# Mutating a minibinder against a Magnetobacterium STAS protein

The target was the sulfate transporter/antisigma-factor antagonist STAS from Magnetobacterium, or possibly one domain of it.

Target sequence: MLVNMERNKTMHRLTVDGEMTIVNAVELKKVFVDSLEGCSEVEVDLSRVSEFDSAGFQLLLALKLATQKQNKGFRVTAHSPSTTQALKLYNMKGEF

Starting binder: DDDMSEEELLKEILKYAKKYFKDGDPKILEKLAELLAKYLKKNGLDTKFAEIFVKLLMIDFKKDPKKIEDRIKLFASQLKQ

Predicted starting complex, target first:
Amino acid sequence: MLVNMERNKTMHRLTVDGEMTIVNAVELKKVFVDSLEGCSEVEVDLSRVSEFDSAGFQLLLALKLATQKQNKGFRVTAHSPSTTQALKLYNMKGEF
Amino acid sequence: DDDMSEEELLKEILKYAKKYFKDGDPKILEKLAELLAKYLKKNGLDTKFAEIFVKLLMIDFKKDPKKIEDRIKLFASQLKQ
């Protein structure tokens, strides 16, 4: 799993390439927590996510809630087939 | 149940998760889902997200029961941020 963070002034953009699952959750959490520092907006690109489970969902939700608590913007800019299918199955597509 | 602290809820969740992993009893799974929902609610997640999150966890428990403790630890660590 590879996560790239681009910083554009006050916006941080995360691109996740690979699995968003319990296997990678600790590493992914660290990157998500770090992304909140020094920004007013966080954008997440999920278009390259190959696998997505409840741990991945939990981390994404936690990031969204953290941005709300800090009065920051949050947006998912793109999805992959795996994230689309999972969120549709969970009836959560409108939340991300 | 309702008087349980966040820490006590986490202990019960871990206890019931381990029991479910060993026994596979659906009544244990039902209790585990109830405890998880309470734990999420105490940490500011509304009932909609808590209920959905518990359902997702139950699906993943069935797929890969060996990871049940890791999933609960991840859940607990996010609530302490």

All structures were computer models, and the effects on binding were predicted from them rather than measured.

## D60T and Q81D

The binder mutations D60T and Q81D lowered predicted affinity. The first removed a negative charge from helix 3, and the second added one at the C-terminus. Neither this mutant nor the starting design could be placed reliably on the target, so contacts offered no explanation. The starting design was kept.

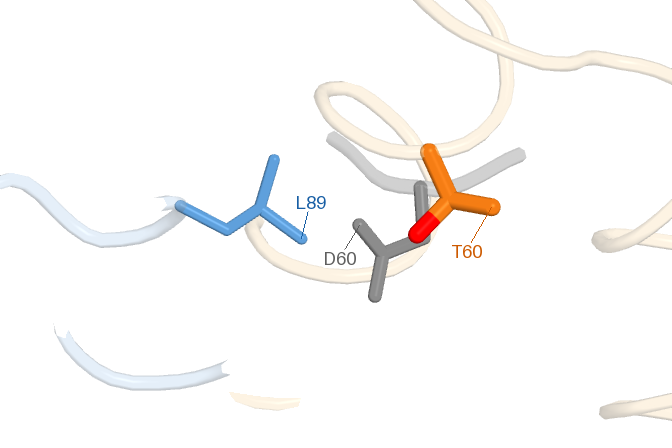
D60T near target L89, with the old binder laid onto the new pose, the old side chain in gray, the new one in orange and target residues in blue. Only one of the repeated predictions is pictured each time, with dashes for its possible hydrogen bonds; the description keeps to bonds found in a majority of the models.

## L74F and L79F

With L74F and L79F, both in helix 4, the binder was predicted to bind far more tightly. A well-defined complex emerged, in which F74 nestled among target I22, A25, V26, K29, A55, Q58 and L59 and hydrogen-bonded to Q58 through its backbone. A broad aromatic ring plausibly filled this largely nonpolar site better than leucine. F79 made no lasting target contact, so F74 was the likelier contributor, although neither mutation was tested alone. This mutant became the best design so far.

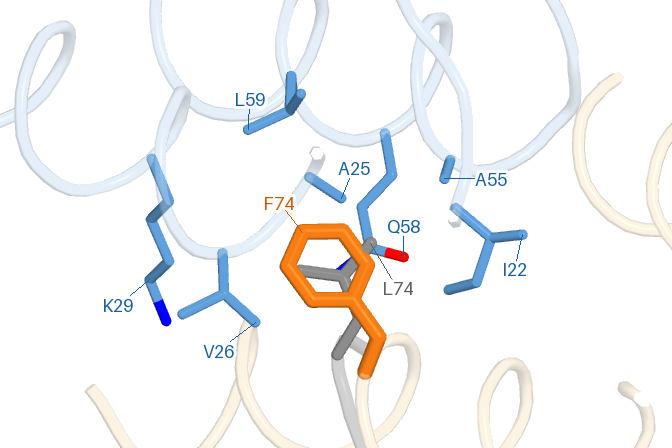
L74F among target I22, A25, V26, K29, A55, Q58 and L59.

## L56R, R71Q and F75D

Combining L56R, R71Q and F75D was expected to reduce affinity sharply. In helix 3, L56 had rested against target S54 and F57. In helix 4, R71 had touched target I22, formed a salt bridge with D53 and hydrogen-bonded to S54, while F75 only grazed Q58. The mutant had no dependable placement, perhaps because it put a charge into a nonpolar contact while giving up an ion pair.

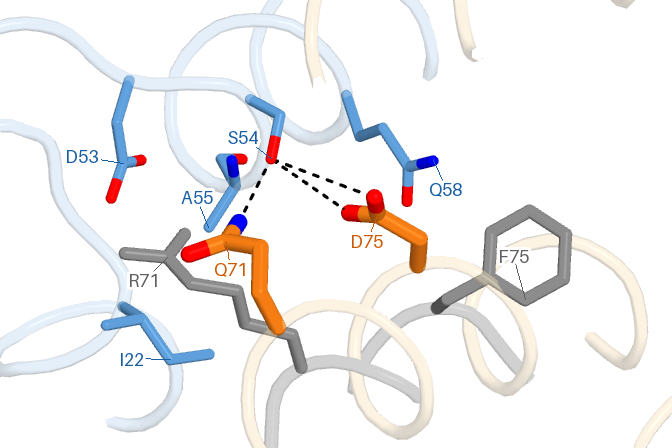
R71Q and F75D with target I22, D53, S54, A55 and Q58.

## L56Q, F74I and F75V

Predicted affinity was much lower for L56Q, F74I and F75V, and the binding arrangement became uncertain. Glutamine brought a polar amide to the contact with target F57, and isoleucine offered less surface than the ring at binder position 74. Isoleucine and valine, both β-branched, may also have suited helix 4 poorly.

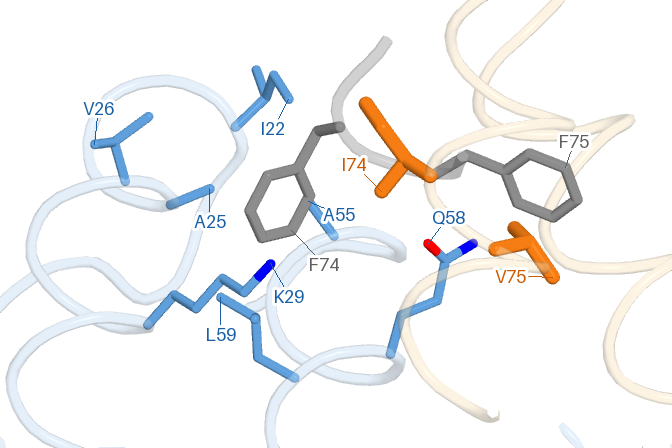
F74I and F75V with target I22, V26, K29, Q58 and L59.

## R71A and F75R

The R71A and F75R mutant was predicted to bind far worse. Alanine could not reproduce the bonds from binder R71 to target D53 and S54. An arginine one helical turn along apparently did not compensate, as no clear complex was obtained.

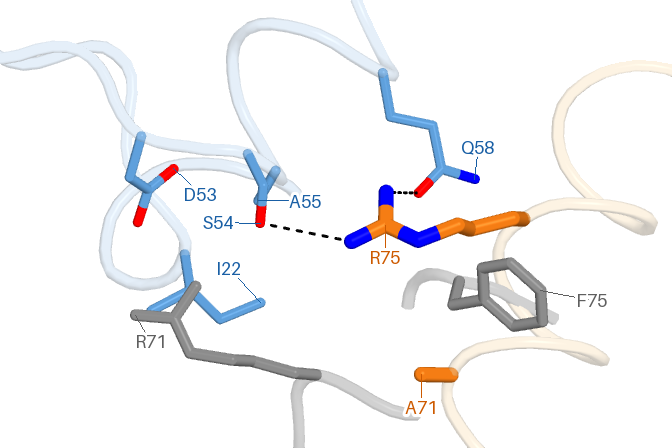
F75R and R71A with target I22, D53, S54 and Q58.

## F75Y and Q78L

F75Y and Q78L, both in helix 4, brought a large fall in predicted affinity. Y75 pressed more fully against target Q58, and L78 added target K29 and L59 to the glutamine's contacts with Q58 and A62. However, the binder shifted: its L45 moved from target L61 to L65, and its F53 left target S54 and F57. The local gains may have come at the expense of helix 3.

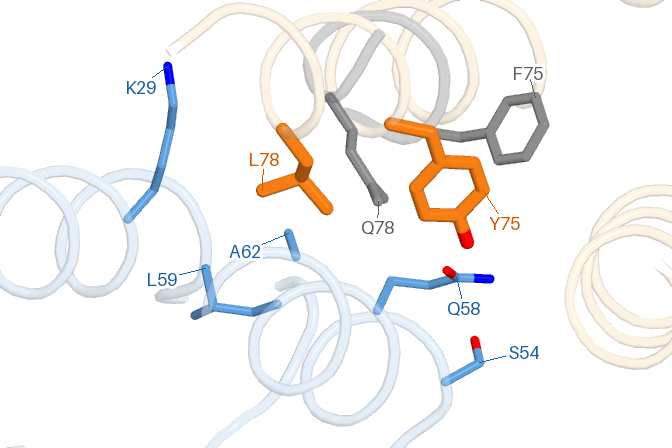
Q78L and F75Y with target K29, S54, Q58, L59 and A62.

## F49V, I59M and F74Q

Together, F49V, I59M and F74Q were expected to reduce affinity greatly, and the mutant's position was unresolved. Binder F49, in helix 3, had covered target L61, M92, E95 and F96, whereas I59 had only brushed target Y90. Shrinking F49 while making position 74 polar probably undermined two hydrophobic anchors at once.

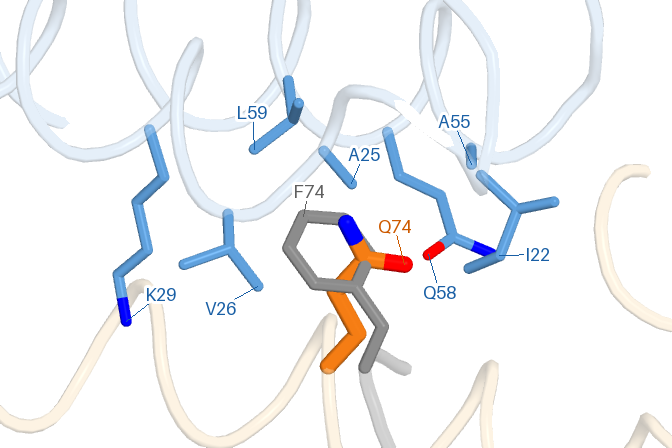
F74Q among target I22, A25, V26, K29, Q58 and L59.

## K48L, I52M and D70P

The mutant carrying K48L, I52M and D70P was predicted to bind much more weakly and lacked a convincing placement. In helix 3, K48 had lain against target M92 and paired with E95, and I52 had contacted target F57, Y90 and M92. D70, in helix 4, had skimmed target I22. Leucine could not keep the salt bridge, and methionine and proline may have disturbed the fit or the backbone.

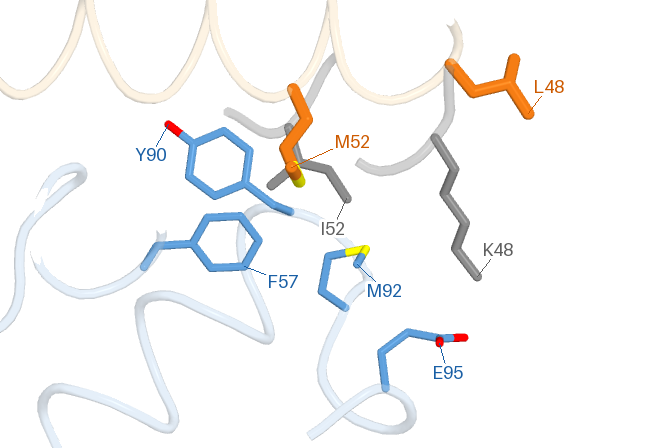
I52M and K48L with target F57, Y90, M92 and E95.

## K48E and L57I

Predicted affinity dropped steeply with K48E and L57I. Glutamate put a negative charge where lysine had paired with target E95, making repulsion a plausible cause. The branching change at binder position 57, which had touched target S54, could also have contributed. No reliable complex remained to distinguish them.

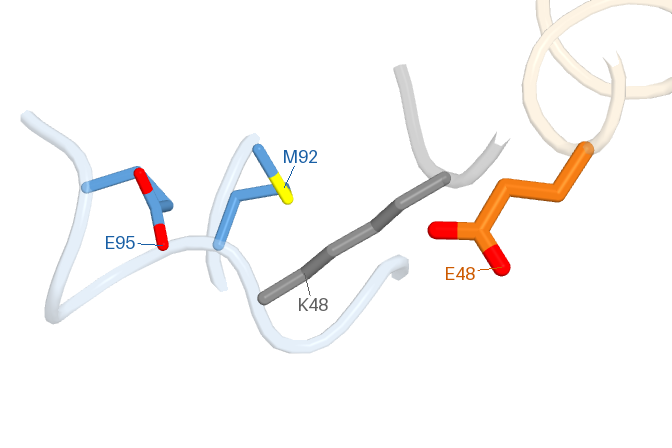
K48E beside target M92 and E95, with the mutant laid onto the earlier design's pose.

## L45E, R71I and Q81M

L45E, R71I and Q81M gave a binder predicted to bind worse. Loop residue 45 left target L61 for K64, L65 and Q68, gaining a salt bridge to K64 and a hydrogen bond to Q68 but approaching the like-charged E95. Terminal M81 lay against target K29 and V33, where glutamine had only grazed K29. I71 still touched target I22 and gained a backbone hydrogen bond to Q58, while binder F74 lost its own. The additions apparently did not offset such costs as losing the bonds from R71 to target D53 and S54.

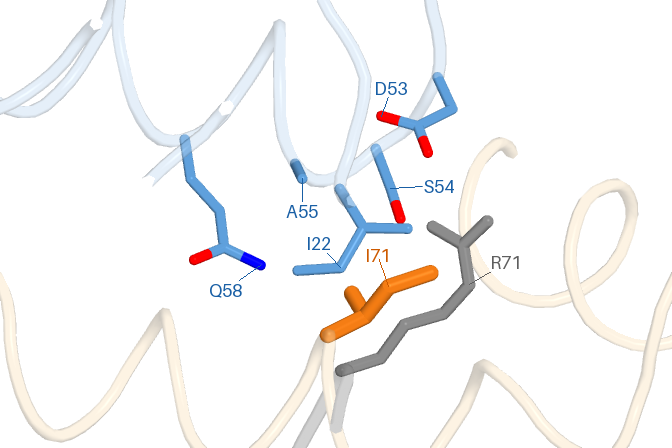
R71I with target I22, D53, S54, A55 and Q58.

## F74L and F75P

F74L with F75P was expected to reduce affinity severely, and the complex was no longer well defined. Restoring leucine removed the ring from the site around target V26 and L59. Because proline can disrupt a helix, this was not a clean test of binder position 74.

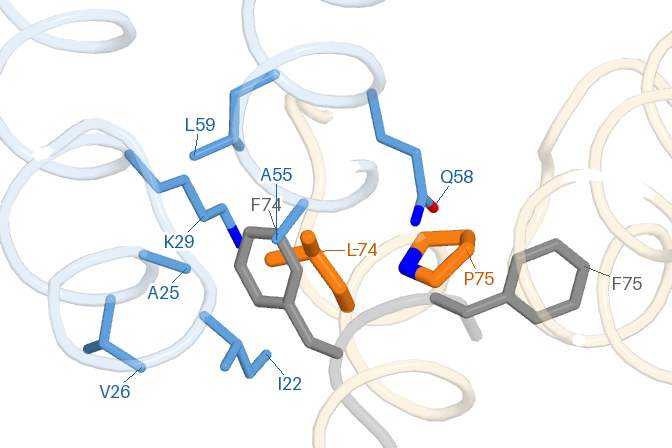
F74L and F75P with target I22, V26, K29, Q58 and L59.

## K48N, F49L and D60R

For K48N, F49L and D60R, predicted affinity was far lower, with no trustworthy placement. The first two removed the salt bridge to target E95 and the ring against M92 and F96. Binder D60 had hydrogen-bonded to the side chain and backbone of target S54, despite lying near the like-charged D53. Arginine might have complemented that charge, but could not accept hydrogen bonds as aspartate did.

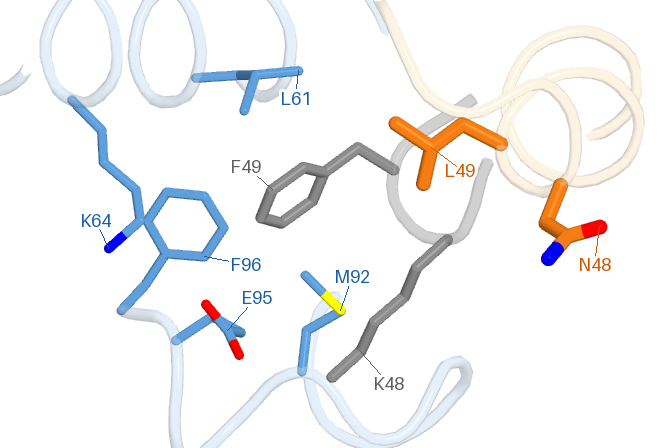
F49L and K48N with target L61, K64, M92, E95 and F96, the mutant laid onto the earlier design's pose.

## L56N and D60R

Pairing L56N with D60R also yielded a mutant predicted to bind far more weakly. Its orientation was uncertain even with binder K48 and F49 intact. This suggested that the nonpolar contact with target F57, the hydrogen bonds to S54, or both mattered.

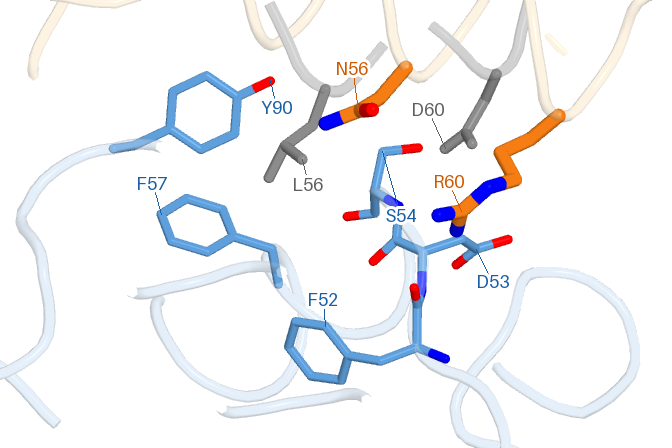
D60R and L56N with target F52, D53, S54, F57 and Y90, the mutant laid onto the earlier design's pose.

## L56P and Q81E

The L56P and Q81E mutant had lower predicted affinity. P56 kept the contacts with target S54 and F57 and reached Y90, while E81 formed a salt bridge with target K29. Elsewhere, binder K48 and F49 parted from target E95, and binder L45 from target L61. Proline may have strained helix 3, outweighing the new contacts.

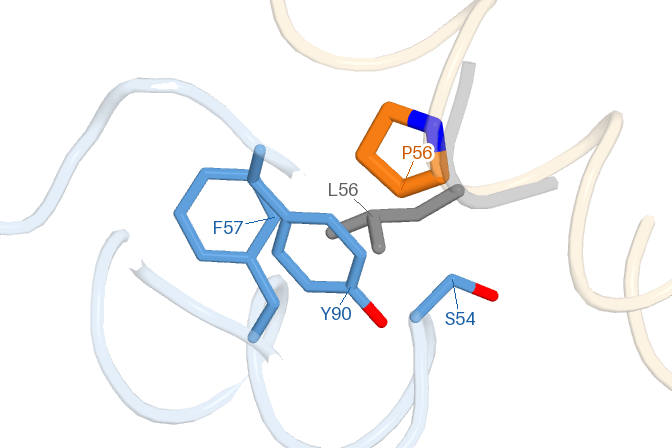
L56P with target S54, F57 and Y90.

## L56F and R71V

With L56F and R71V, the binder was predicted to bind much worse. F56 extended the leucine's contacts to target F52, A86 and Y90. V71 touched target I22 and made a backbone hydrogen bond to Q58, but lacked the arginine's bonds to D53 and S54. Binder L45, F49 and L57 also lost contacts. Either the missing arginine or the bulkier ring could have been responsible.

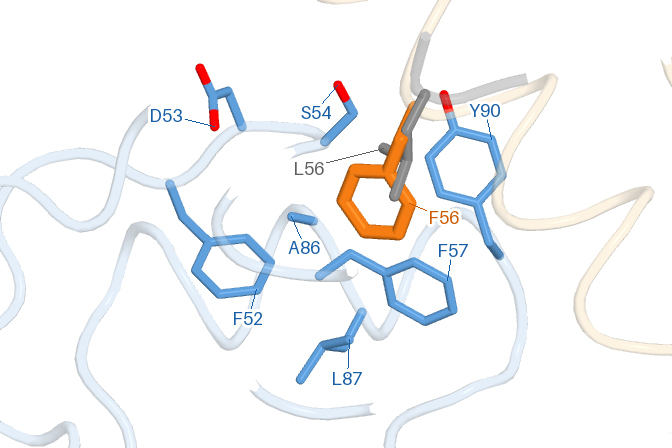
L56F with target F52, S54, F57, A86 and Y90.

## I52W, L56N and D60Y

I52W, L56N and D60Y were expected to reduce affinity heavily, and no stable arrangement was predicted. All three lay along one face of helix 3. Tryptophan may have crowded target F57, Y90 and M92, while the other mutations removed a nonpolar contact and the carboxylate that had bonded to target S54.

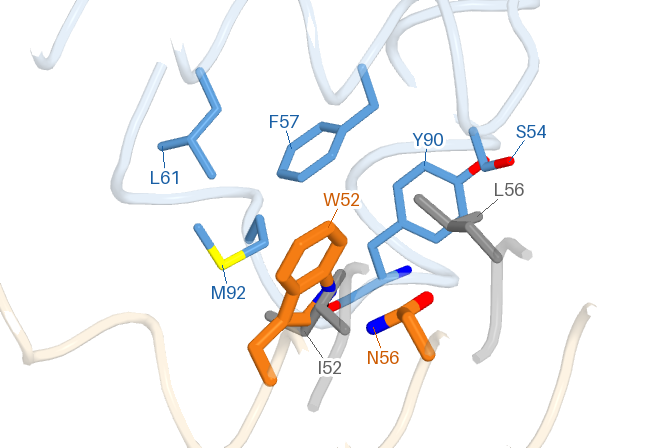
I52W and L56N with target S54, F57, L61, Y90 and M92.

## I52A, L57F and F75L

The combination of I52A, L57F and F75L was expected to enhance affinity greatly. A52 retained contact with target F57 and M92 but gave up Y90. The binder's new F57 met target S54 more lightly than leucine had, L75 grazed target Q58 as before, and binder D70 settled against target I22. These modest changes did not explain the size of the gain. Alanine may have let helix 3 sit more comfortably, but no mutation was isolated. This mutant became the best design so far.

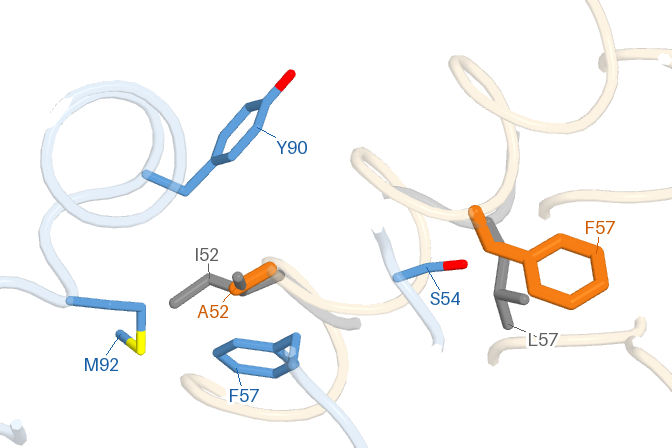
I52A and L57F with target S54, F57, Y90 and M92.

## What the predictions favored

The best design overall carried I52A, L57F, L74F, F75L and L79F. It had a confidently modelled interface and far higher predicted affinity than the start.

Final binder: DDDMSEEELLKEILKYAKKYFKDGDPKILEKLAELLAKYLKKNGLDTKFAEAFVKLFMIDFKKDPKKIEDRIKFLASQFKQ

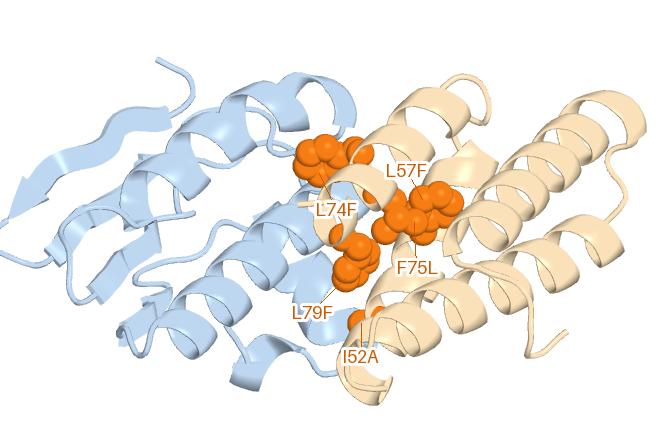
The final complex, with the target in pale blue, the binder in pale orange and side chains that differ from the start as orange spheres.

The predictions favored two aromatic anchors: binder F74 in the site lined by target I22, V26 and L59, and binder F49 against target L61, M92 and F96. Between them, a small residue at binder position 52 and leucine at 56 suited the surface around target F57, with binder F53 alongside and K55 and I59 against target Y90.

The favored polar contacts joined binder K48 to target E95, binder R71 to target D53 and S54, and binder D60 to target S54. Binder S77 and Q78 added hydrogen bonds to target K29 and Q58, respectively.

Since mutations always came in groups, individual preferences remained inferences. The predictions argued against replacing either anchor or the charged residues at 48, 60 and 71, and against polar side chains at 56, extra bulk at 52 and prolines in the contacting helices. Added local contacts brought no predicted benefit when established ones were lost.